Engineer: The target is tropinone reductase from flowering plants (Mesangiospermae), possibly just one domain of it, and the binder is a 92-residue minibinder.

Target sequence: MSETKLSLKDKRWSLHGMTALVTGGTRGLGHAIVEELAEFGAAVHICARSQEDIDKCLEQWKSKGLNVTGSVCDLLCSDQRKRLMETVGSIFQGKLNILVRFYT

Starting binder: SEYEELIEELARYLKELVEAAKKEPEKADEVIEKIVGTAGKIIKILLKKGKSKARAYYQVIRIMVASGIWFKIPAKFRNKIADKILEVLLRQ

Folding the sequences together gives this model.
Amino acid sequence: MSETKLSLKDKRWSLHGMTALVTGGTRGLGHAIVEELAEFGAAVHICARSQEDIDKCLEQWKSKGLNVTGSVCDLLCSDQRKRLMETVGSIFQGKLNILVRFYT
Amino acid sequence: SEYEELIEELARYLKELVEAAKKEPEKADEVIEKIVGTAGKIIKILLKKGKSKARAYYQVIRIMVASGIWFKIPAKFRNKIADKILEVLLRQ
């Protein structure tokens, strides 16, 4: 077994058990970062302004077996940001390990 | 190699931040700049070798987690580091 392979026995090589919020994860670099984090075992929540874009991404990621959830949030709106953090807290049992903030 | 030396340097700065957070929190930003600078050098090497930006970001996060030091850092400082690393990545 090569040392270059990921091993689920070595927690340092995997993001298993970790949680992430990626704001604006439906396009571009944000979308790609969501896929990388989820492929290496993180549970990822995304937000974006378009429910249609979220639904399309979530369907694609579900078909790949990736653990991703999503909700609508206009990050310029303080009430929506508060609701986002409440949703994240509920989903992740109060544990958020990684925060990746994009404007969208 | 330069890459391995940068990984060791990053671990040293992460340890320095843990100590600053305990003893001299007003100096945390100075140490954070060292961490981000070192991470930026790692990112440049990865991009030069053909890795995507997303892969480079993941690998830097993985390096910091794998150090065993990352989660000893208070979350507010971890989030600031992650923000600054993302800013560095976006400018590439």

Where does the binder sit?

Analyst: On a largely hydrophobic site with three parts: the target's stretch from D10 to M18, its helix from L29 to F40, and its strand and adjoining loop from L96 to F102. The binder faces them mainly with helices 3 and 4. Every structure and binding change here is computed rather than measured.

Engineer: What is your best estimate for the first step, A66->N in the binder: does it strengthen, weaken or preserve binding?

Analyst: It strengthens binding greatly, by this estimate. On helix 3, alanine only grazes target R12. Asparagine adds an amide that hydrogen-bonds to the backbone of R12, which probably explains the gain. The mutation is carried forward.

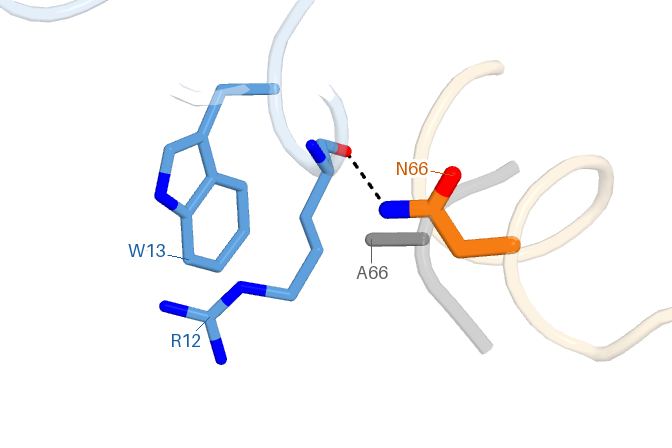
A66->N beside target R12 and W13, with the old side chain gray, the new one orange and the target's residues blue. Only one of the repeated predictions is pictured each time, with dashes for its possible hydrogen bonds; the discussion ignores those that don't recur across predictions.

Engineer: Rank F71->L against the best design so far. Which binds more strongly?

Analyst: The variant appears stronger in the prediction, so L71 is kept. Either side chain at this loop position rests against target M18 and N97. Elsewhere, binder Y58 gains contact with target E36, binder V65 meets target L15, and binder W70 hydrogen-bonds to the backbone of target N97, while binder L89 and L90 ease away from target L29. The smaller leucine may let the binder settle differently.

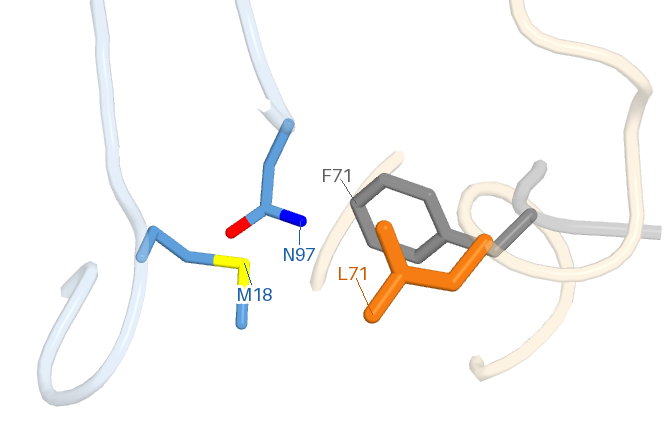
F71->L with target M18 and N97.

Engineer: Would R62->L tighten or loosen the grip on the target?

Analyst: Loosen it, the model predicts, so arginine stays. From helix 3, arginine lies against target W13 and L15. Leucine keeps both and adds target S14, so the contacts do not explain the loss.

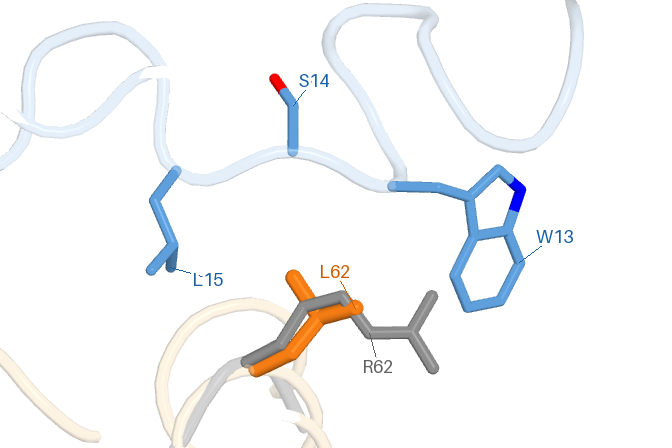
R62->L with target W13, S14 and L15.

Engineer: How should L90->F rank against the best design so far?

Analyst: Far below it in predicted binding. On helix 4, leucine only brushes target L29 and F102, whereas phenylalanine presses against L29. The rigid ring may be hard to accommodate, though the contacts give no clear cause for so large a drop. Leucine remains.

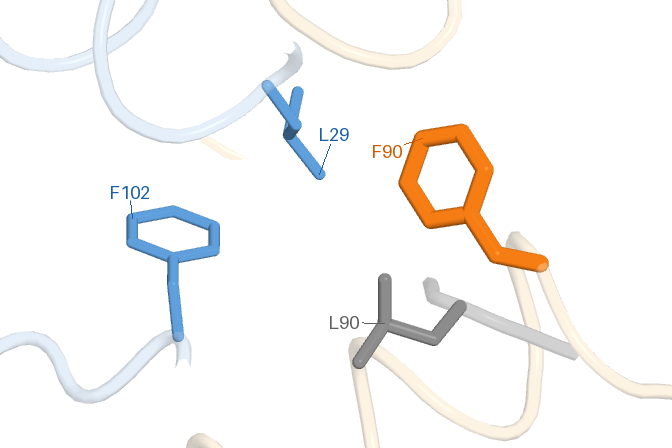
L90->F with target L29 and F102.

Engineer: Does the L86->D variant bind more tightly or more loosely?

Analyst: Much more loosely, as modelled, and it is set aside. Leucine on helix 4 lies against the ring of target F102. With aspartate, the model cannot place the binder reliably, so there are no new contacts to describe. A likely cause is the cost of putting a short, charged side chain against a hydrophobic surface.

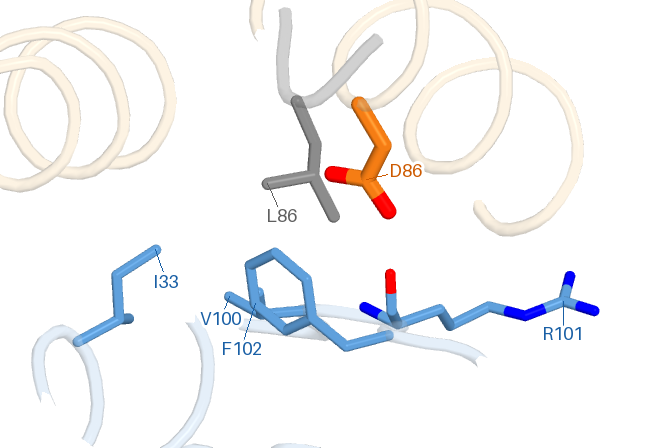
L86->D with target I33, V100, R101 and F102.

Engineer: Does N79->S give better affinity than the best design so far has?

Analyst: No, poorer predicted affinity. Asparagine on helix 4 sits against L99 in the target's strand, while serine makes only glancing contact with target L99 and R101. Both are polar, so the shorter reach of serine seems the likelier problem. Asparagine stays.

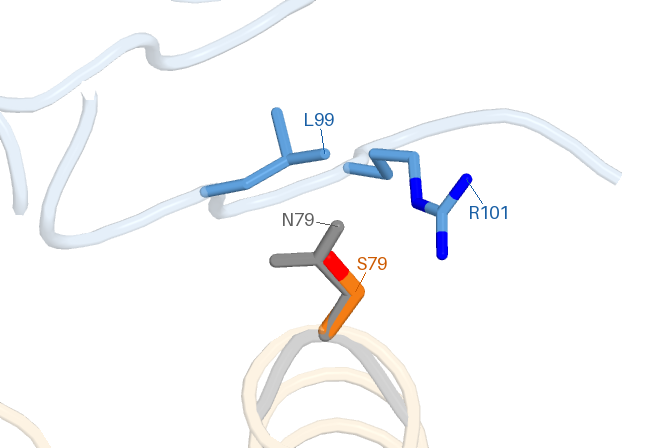
N79->S with target L99 and R101.

Engineer: By your estimate, does Y58->V strengthen, weaken or preserve binding?

Analyst: It strengthens predicted binding, and V58 joins N66 and L71 in the best design so far. Tyrosine on helix 3 touches target L15, E36 and F40 and hydrogen-bonds to the backbone of target W13. The compact valine instead fits against I33, E36 and L37 on the target's helix.

Binder R62 now makes the hydrogen bond to the W13 backbone. Helix 1 also engages, with binder E4 forming a salt bridge to target R12 and binder I7 meeting target W13. Removing the bulky ring plausibly allows a closer fit.

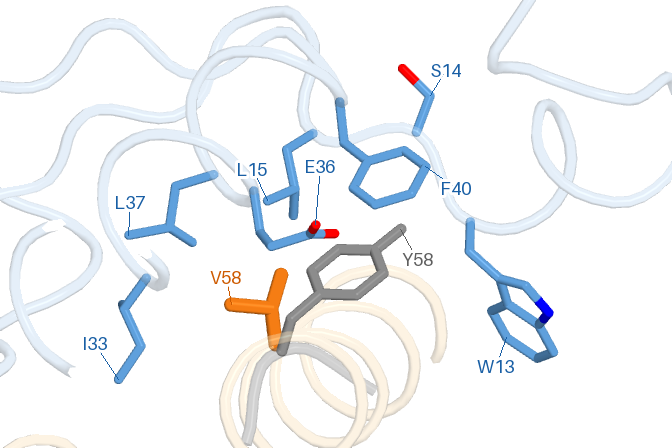
Y58->V with target W13, L15, I33, E36, L37 and F40.

Engineer: Which binds more strongly, R55->Y or the best design so far?

Analyst: Neither; they look equivalent in the model. Arginine on helix 3 contacts target E36 and F40 and forms a salt bridge with E36. Tyrosine simply leans on E36. Meanwhile target R12 loses its salt bridge to binder E4 but gains packing and a backbone hydrogen bond from binder N66. These changes may offset one another, and the mutation is not kept.

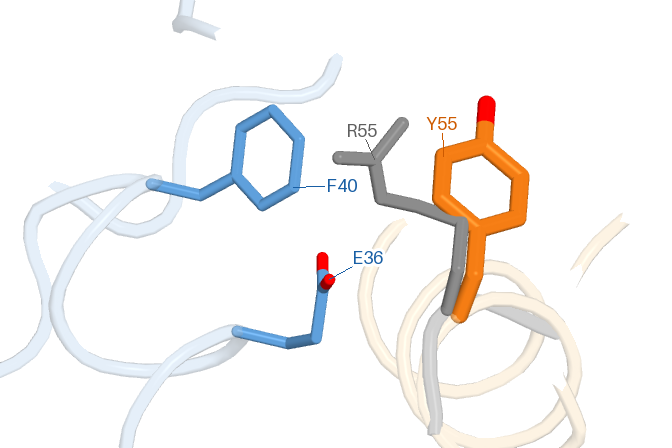
R55->Y with target E36 and F40.

Engineer: Would I63->Y tighten or loosen the grip?

Analyst: Likely neither, by the prediction. Both side chains reach from helix 3 to target W13, so the ring finds no new partner. Binder E4, I7 and R55 lose their respective contacts with target R12, W13 and F40, at no evident net cost. Isoleucine stays.

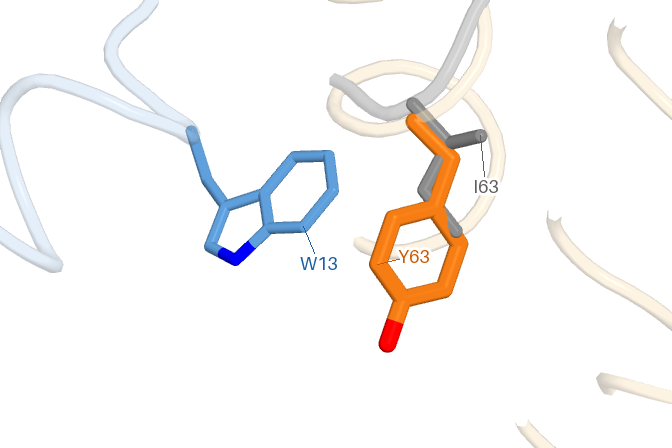
I63->Y with target W13.

Engineer: Where should R78->N rank against the best design so far?

Analyst: Level with it in computed binding. Arginine on helix 4 hydrogen-bonds to the backbone of target L96 and N97, while the shorter asparagine holds no lasting contact. Binder V65 picks up target I98. The arginine's bonds may be worth little overall, since water can also satisfy exposed backbone. The design is unchanged.

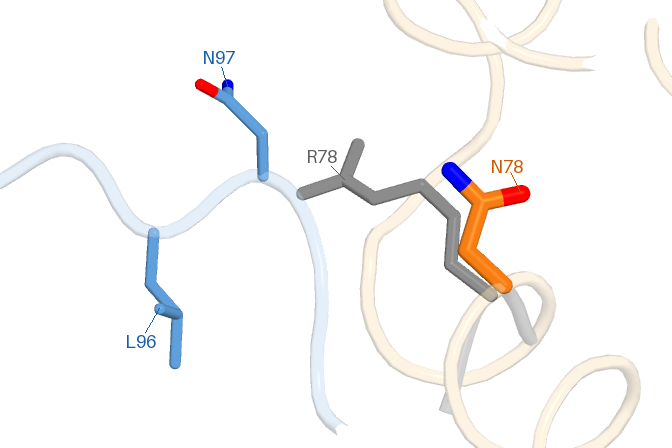
R78->N with target L96 and N97.

Engineer: Does the R62->I variant bind more tightly or more loosely?

Analyst: Neither; it is expected to bind about as well, and is not adopted. Binder R62 now has a salt bridge to target D10, a hydrogen bond to the backbone of target W13, and packing with target W13, L15 and F40. Isoleucine keeps only the packing, which may be the part that counts. Binder E4, I7 and V58 also let go of target R12, W13 and I33, respectively. The earlier leucine variant has tyrosine at binder position 58, so the two steps are not directly comparable.

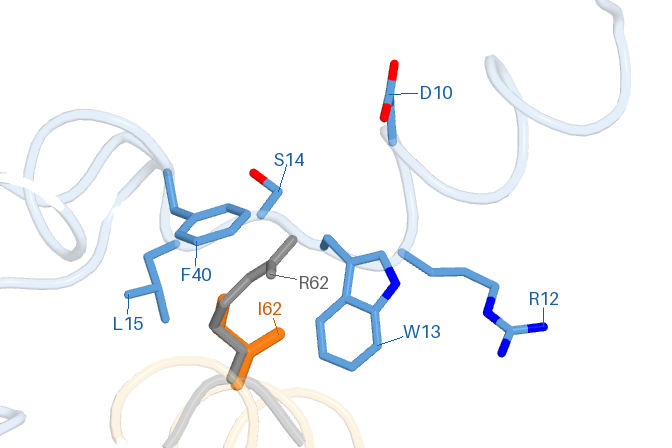
R62->I with target D10, W13, L15 and F40.

Engineer: Does I63->F give the binder better affinity?

Analyst: No, about equal affinity is predicted. Phenylalanine meets target W13 as isoleucine does, while binder E4 and I7 lose their hold on target R12 and W13. With or without a hydroxyl, an aromatic ring seems to offer nothing extra here, so isoleucine remains.

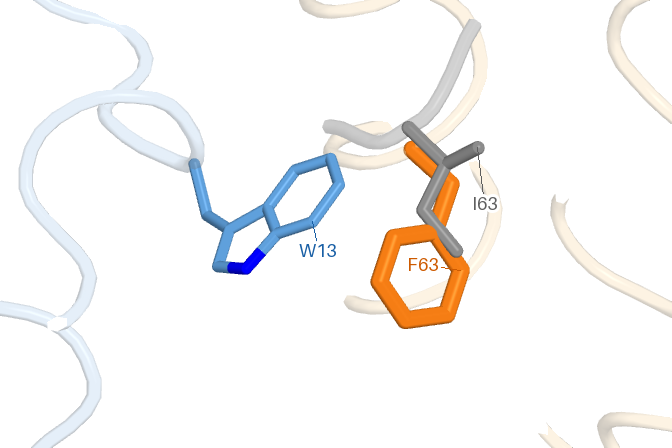
I63->F with target W13.

Engineer: What is your estimate for A54->W: does it strengthen, weaken or preserve binding?

Analyst: It preserves binding, by the computed estimate. Alanine on helix 3 nestles against target A32 and I33. Tryptophan keeps those and extends to target L29 and E36, while binder R55 parts from target F40. There appears to be room for a large side chain, but the wider contact brings no advantage, and alanine stays.

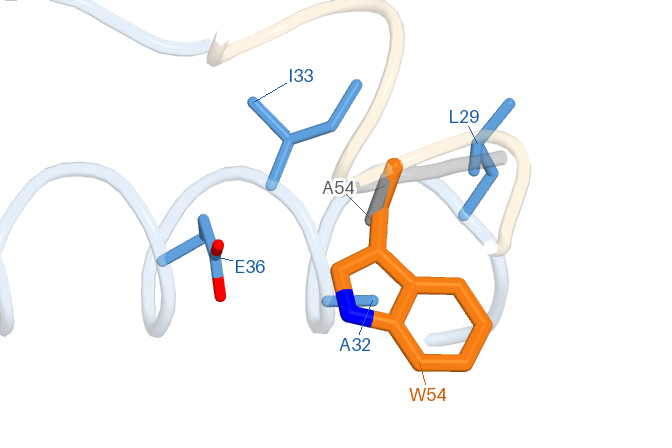
A54->W with target L29, A32, I33 and E36.

Engineer: Rank R62->M against the best design so far. Which is stronger?

Analyst: Neither; their modelled binding looks equivalent. Methionine gives up arginine's salt bridge to target D10 and its backbone hydrogen bond, but lies along target W13, S14, L15 and F40. Binder E4, I7 and V58 lose the same contacts as with isoleucine. A flexible nonpolar chain may stand in for arginine's hydrocarbon stem. The mutation is not carried forward.

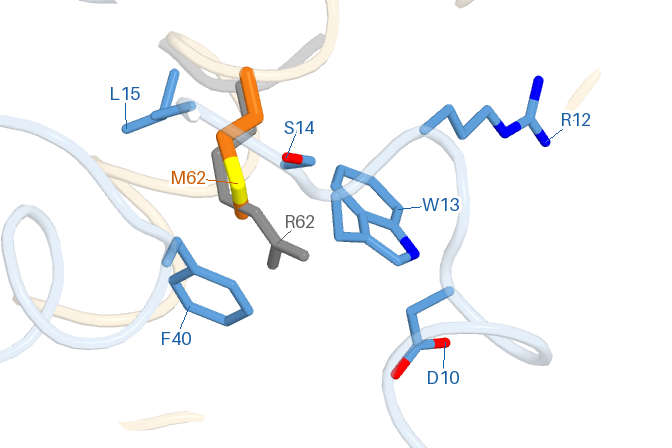
R62->M with target D10, W13, S14, L15 and F40.

Engineer: Would R62->A tighten or loosen the grip?

Analyst: Probably neither, according to the model. Even alanine touches target W13, L15 and F40, though arginine's polar bonds are gone. Binder N66 gains a hydrogen bond to the backbone of target R12, and binder V58 loses target I33. In this design, position 62 seems to need neither charge nor length. With no gain, arginine is retained.

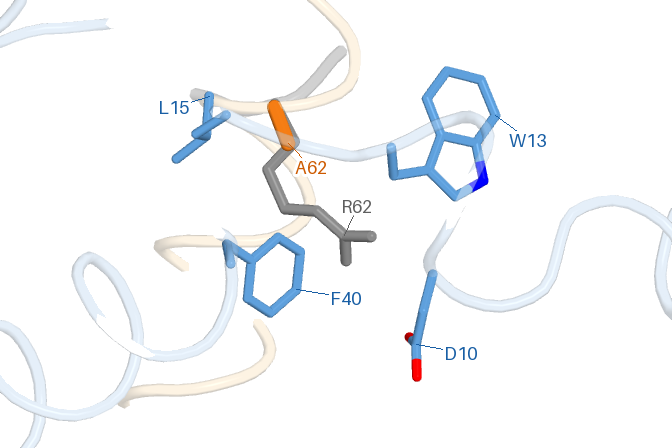
R62->A with target D10, W13, L15 and F40.

Engineer: How should Q59->F be ranked?

Analyst: Level with the best design so far in predicted binding. Glutamine on helix 3 only skims target W13, and phenylalanine finds no stable partner on the target. Binder E4 loses target R12, and binder R55 loses target F40. A hydrophobic ring presumably cannot help without a surface to cover, and glutamine stays.

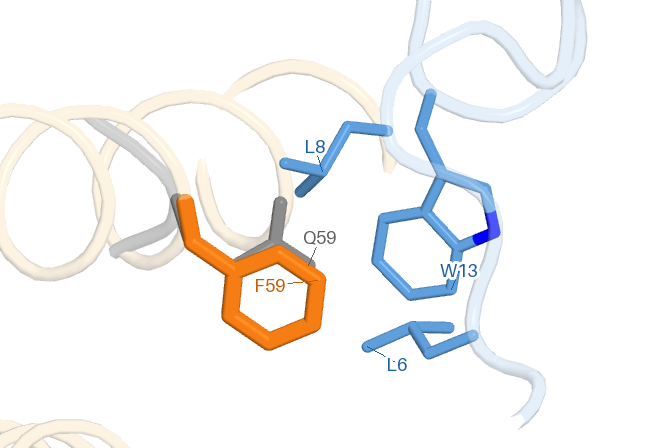
Q59->F with target L6, L8 and W13.

Engineer: Does the R78->T variant hold the target more tightly or more loosely?

Analyst: Neither; it is predicted to bind about as well. Threonine loses arginine's hydrogen bonds to the backbone of target L96 and N97 and makes no persistent contact of its own. Nothing is gained elsewhere, which supports the idea that those bonds are dispensable. The design stays as it is.

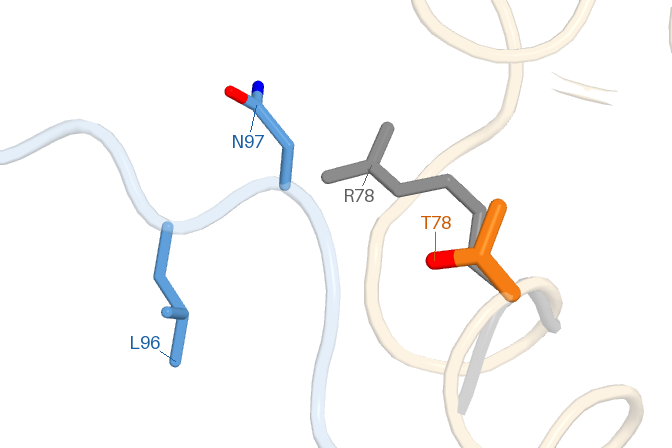
R78->T with target L96 and N97.

Engineer: Does N66->H give better affinity than the best design so far has?

Analyst: No, about equal computed affinity. In the current design, asparagine touches target W13 and hydrogen-bonds to the backbone of target W13 and S14. Histidine bonds to the backbone of target R12 instead and rests against R12 and W13. What seems to matter is a hydrogen bond to this stretch of backbone, with some freedom in the exact partner. Asparagine is kept.

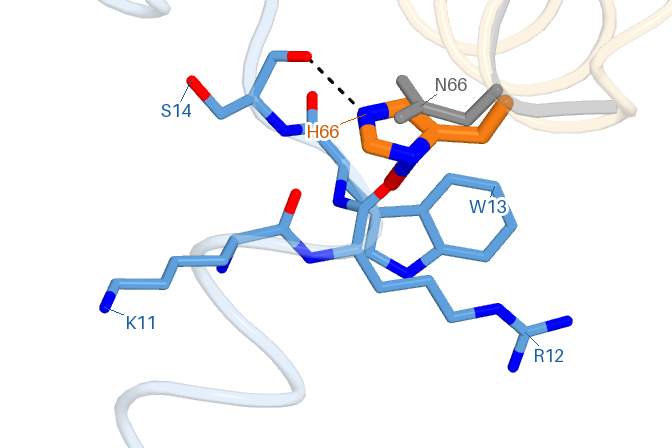
N66->H with target K11, R12, W13 and S14.

Engineer: By your estimate, does R78->L strengthen, weaken or preserve binding?

Analyst: It preserves predicted binding, and is not taken up. Leucine's side chain cannot replace arginine's hydrogen bonds to target L96 and N97, and it has no consistent contact with the target. Binder V65 again gains target I98. Polar and nonpolar replacements thus fare alike at this position.

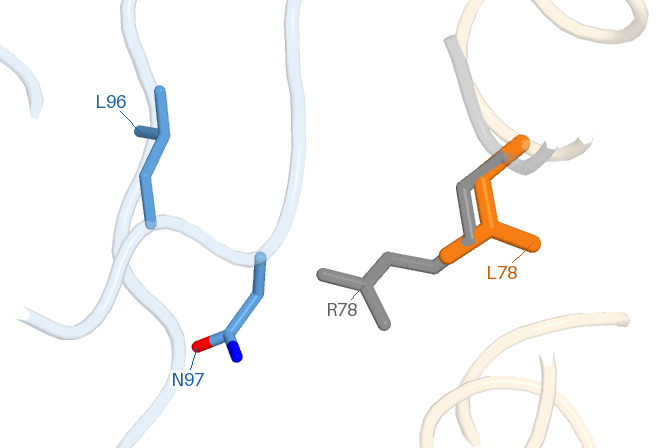
R78->L with target L96 and N97.

Engineer: Which design ranks best overall?

Analyst: The one carrying A66->N, F71->L and Y58->V, which is predicted to bind far better than the start and has a confidently modelled interface.

Its sequence: SEYEELIEELARYLKELVEAAKKEPEKADEVIEKIVGTAGKIIKILLKKGKSKARAYVQVIRIMVNSGIWLKIPAKFRNKIADKILEVLLRQ

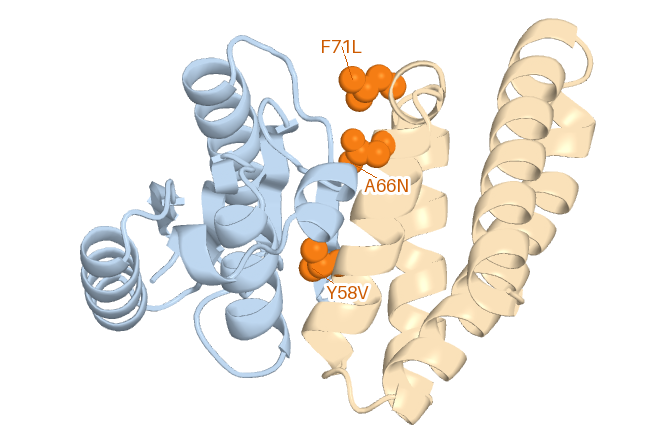
The whole final complex, with the target pale blue, the binder pale orange and the side chains that differ from the start as orange spheres.

Engineer: What does this target want from a binder?

Analyst: The predictions favor a side chain at binder position 66 that can hydrogen-bond to the target's backbone from R12 to S14, either asparagine or histidine. They also favor aliphatic side chains over the aromatic ones at two binder positions: valine at 58, against target I33, E36 and L37, and leucine at 71, against target M18 and N97.

On binder helix 4, they favor leucine at 86 against target F102, asparagine at 79 reaching target L99, and leucine at 90. The changes to avoid are aspartate at 86 and phenylalanine at 90 above all, then serine at 79.

Binder positions 54, 55, 59, 63 and 78 accept the replacements tried without improving. Position 62 accepts isoleucine, methionine or alanine alongside binder V58, although leucine fares worse alongside Y58. Extra bulk or a salt bridge alone is no assurance of better binding here: the predictions favor a backbone hydrogen bond combined with modestly sized hydrophobic side chains that fit the surface.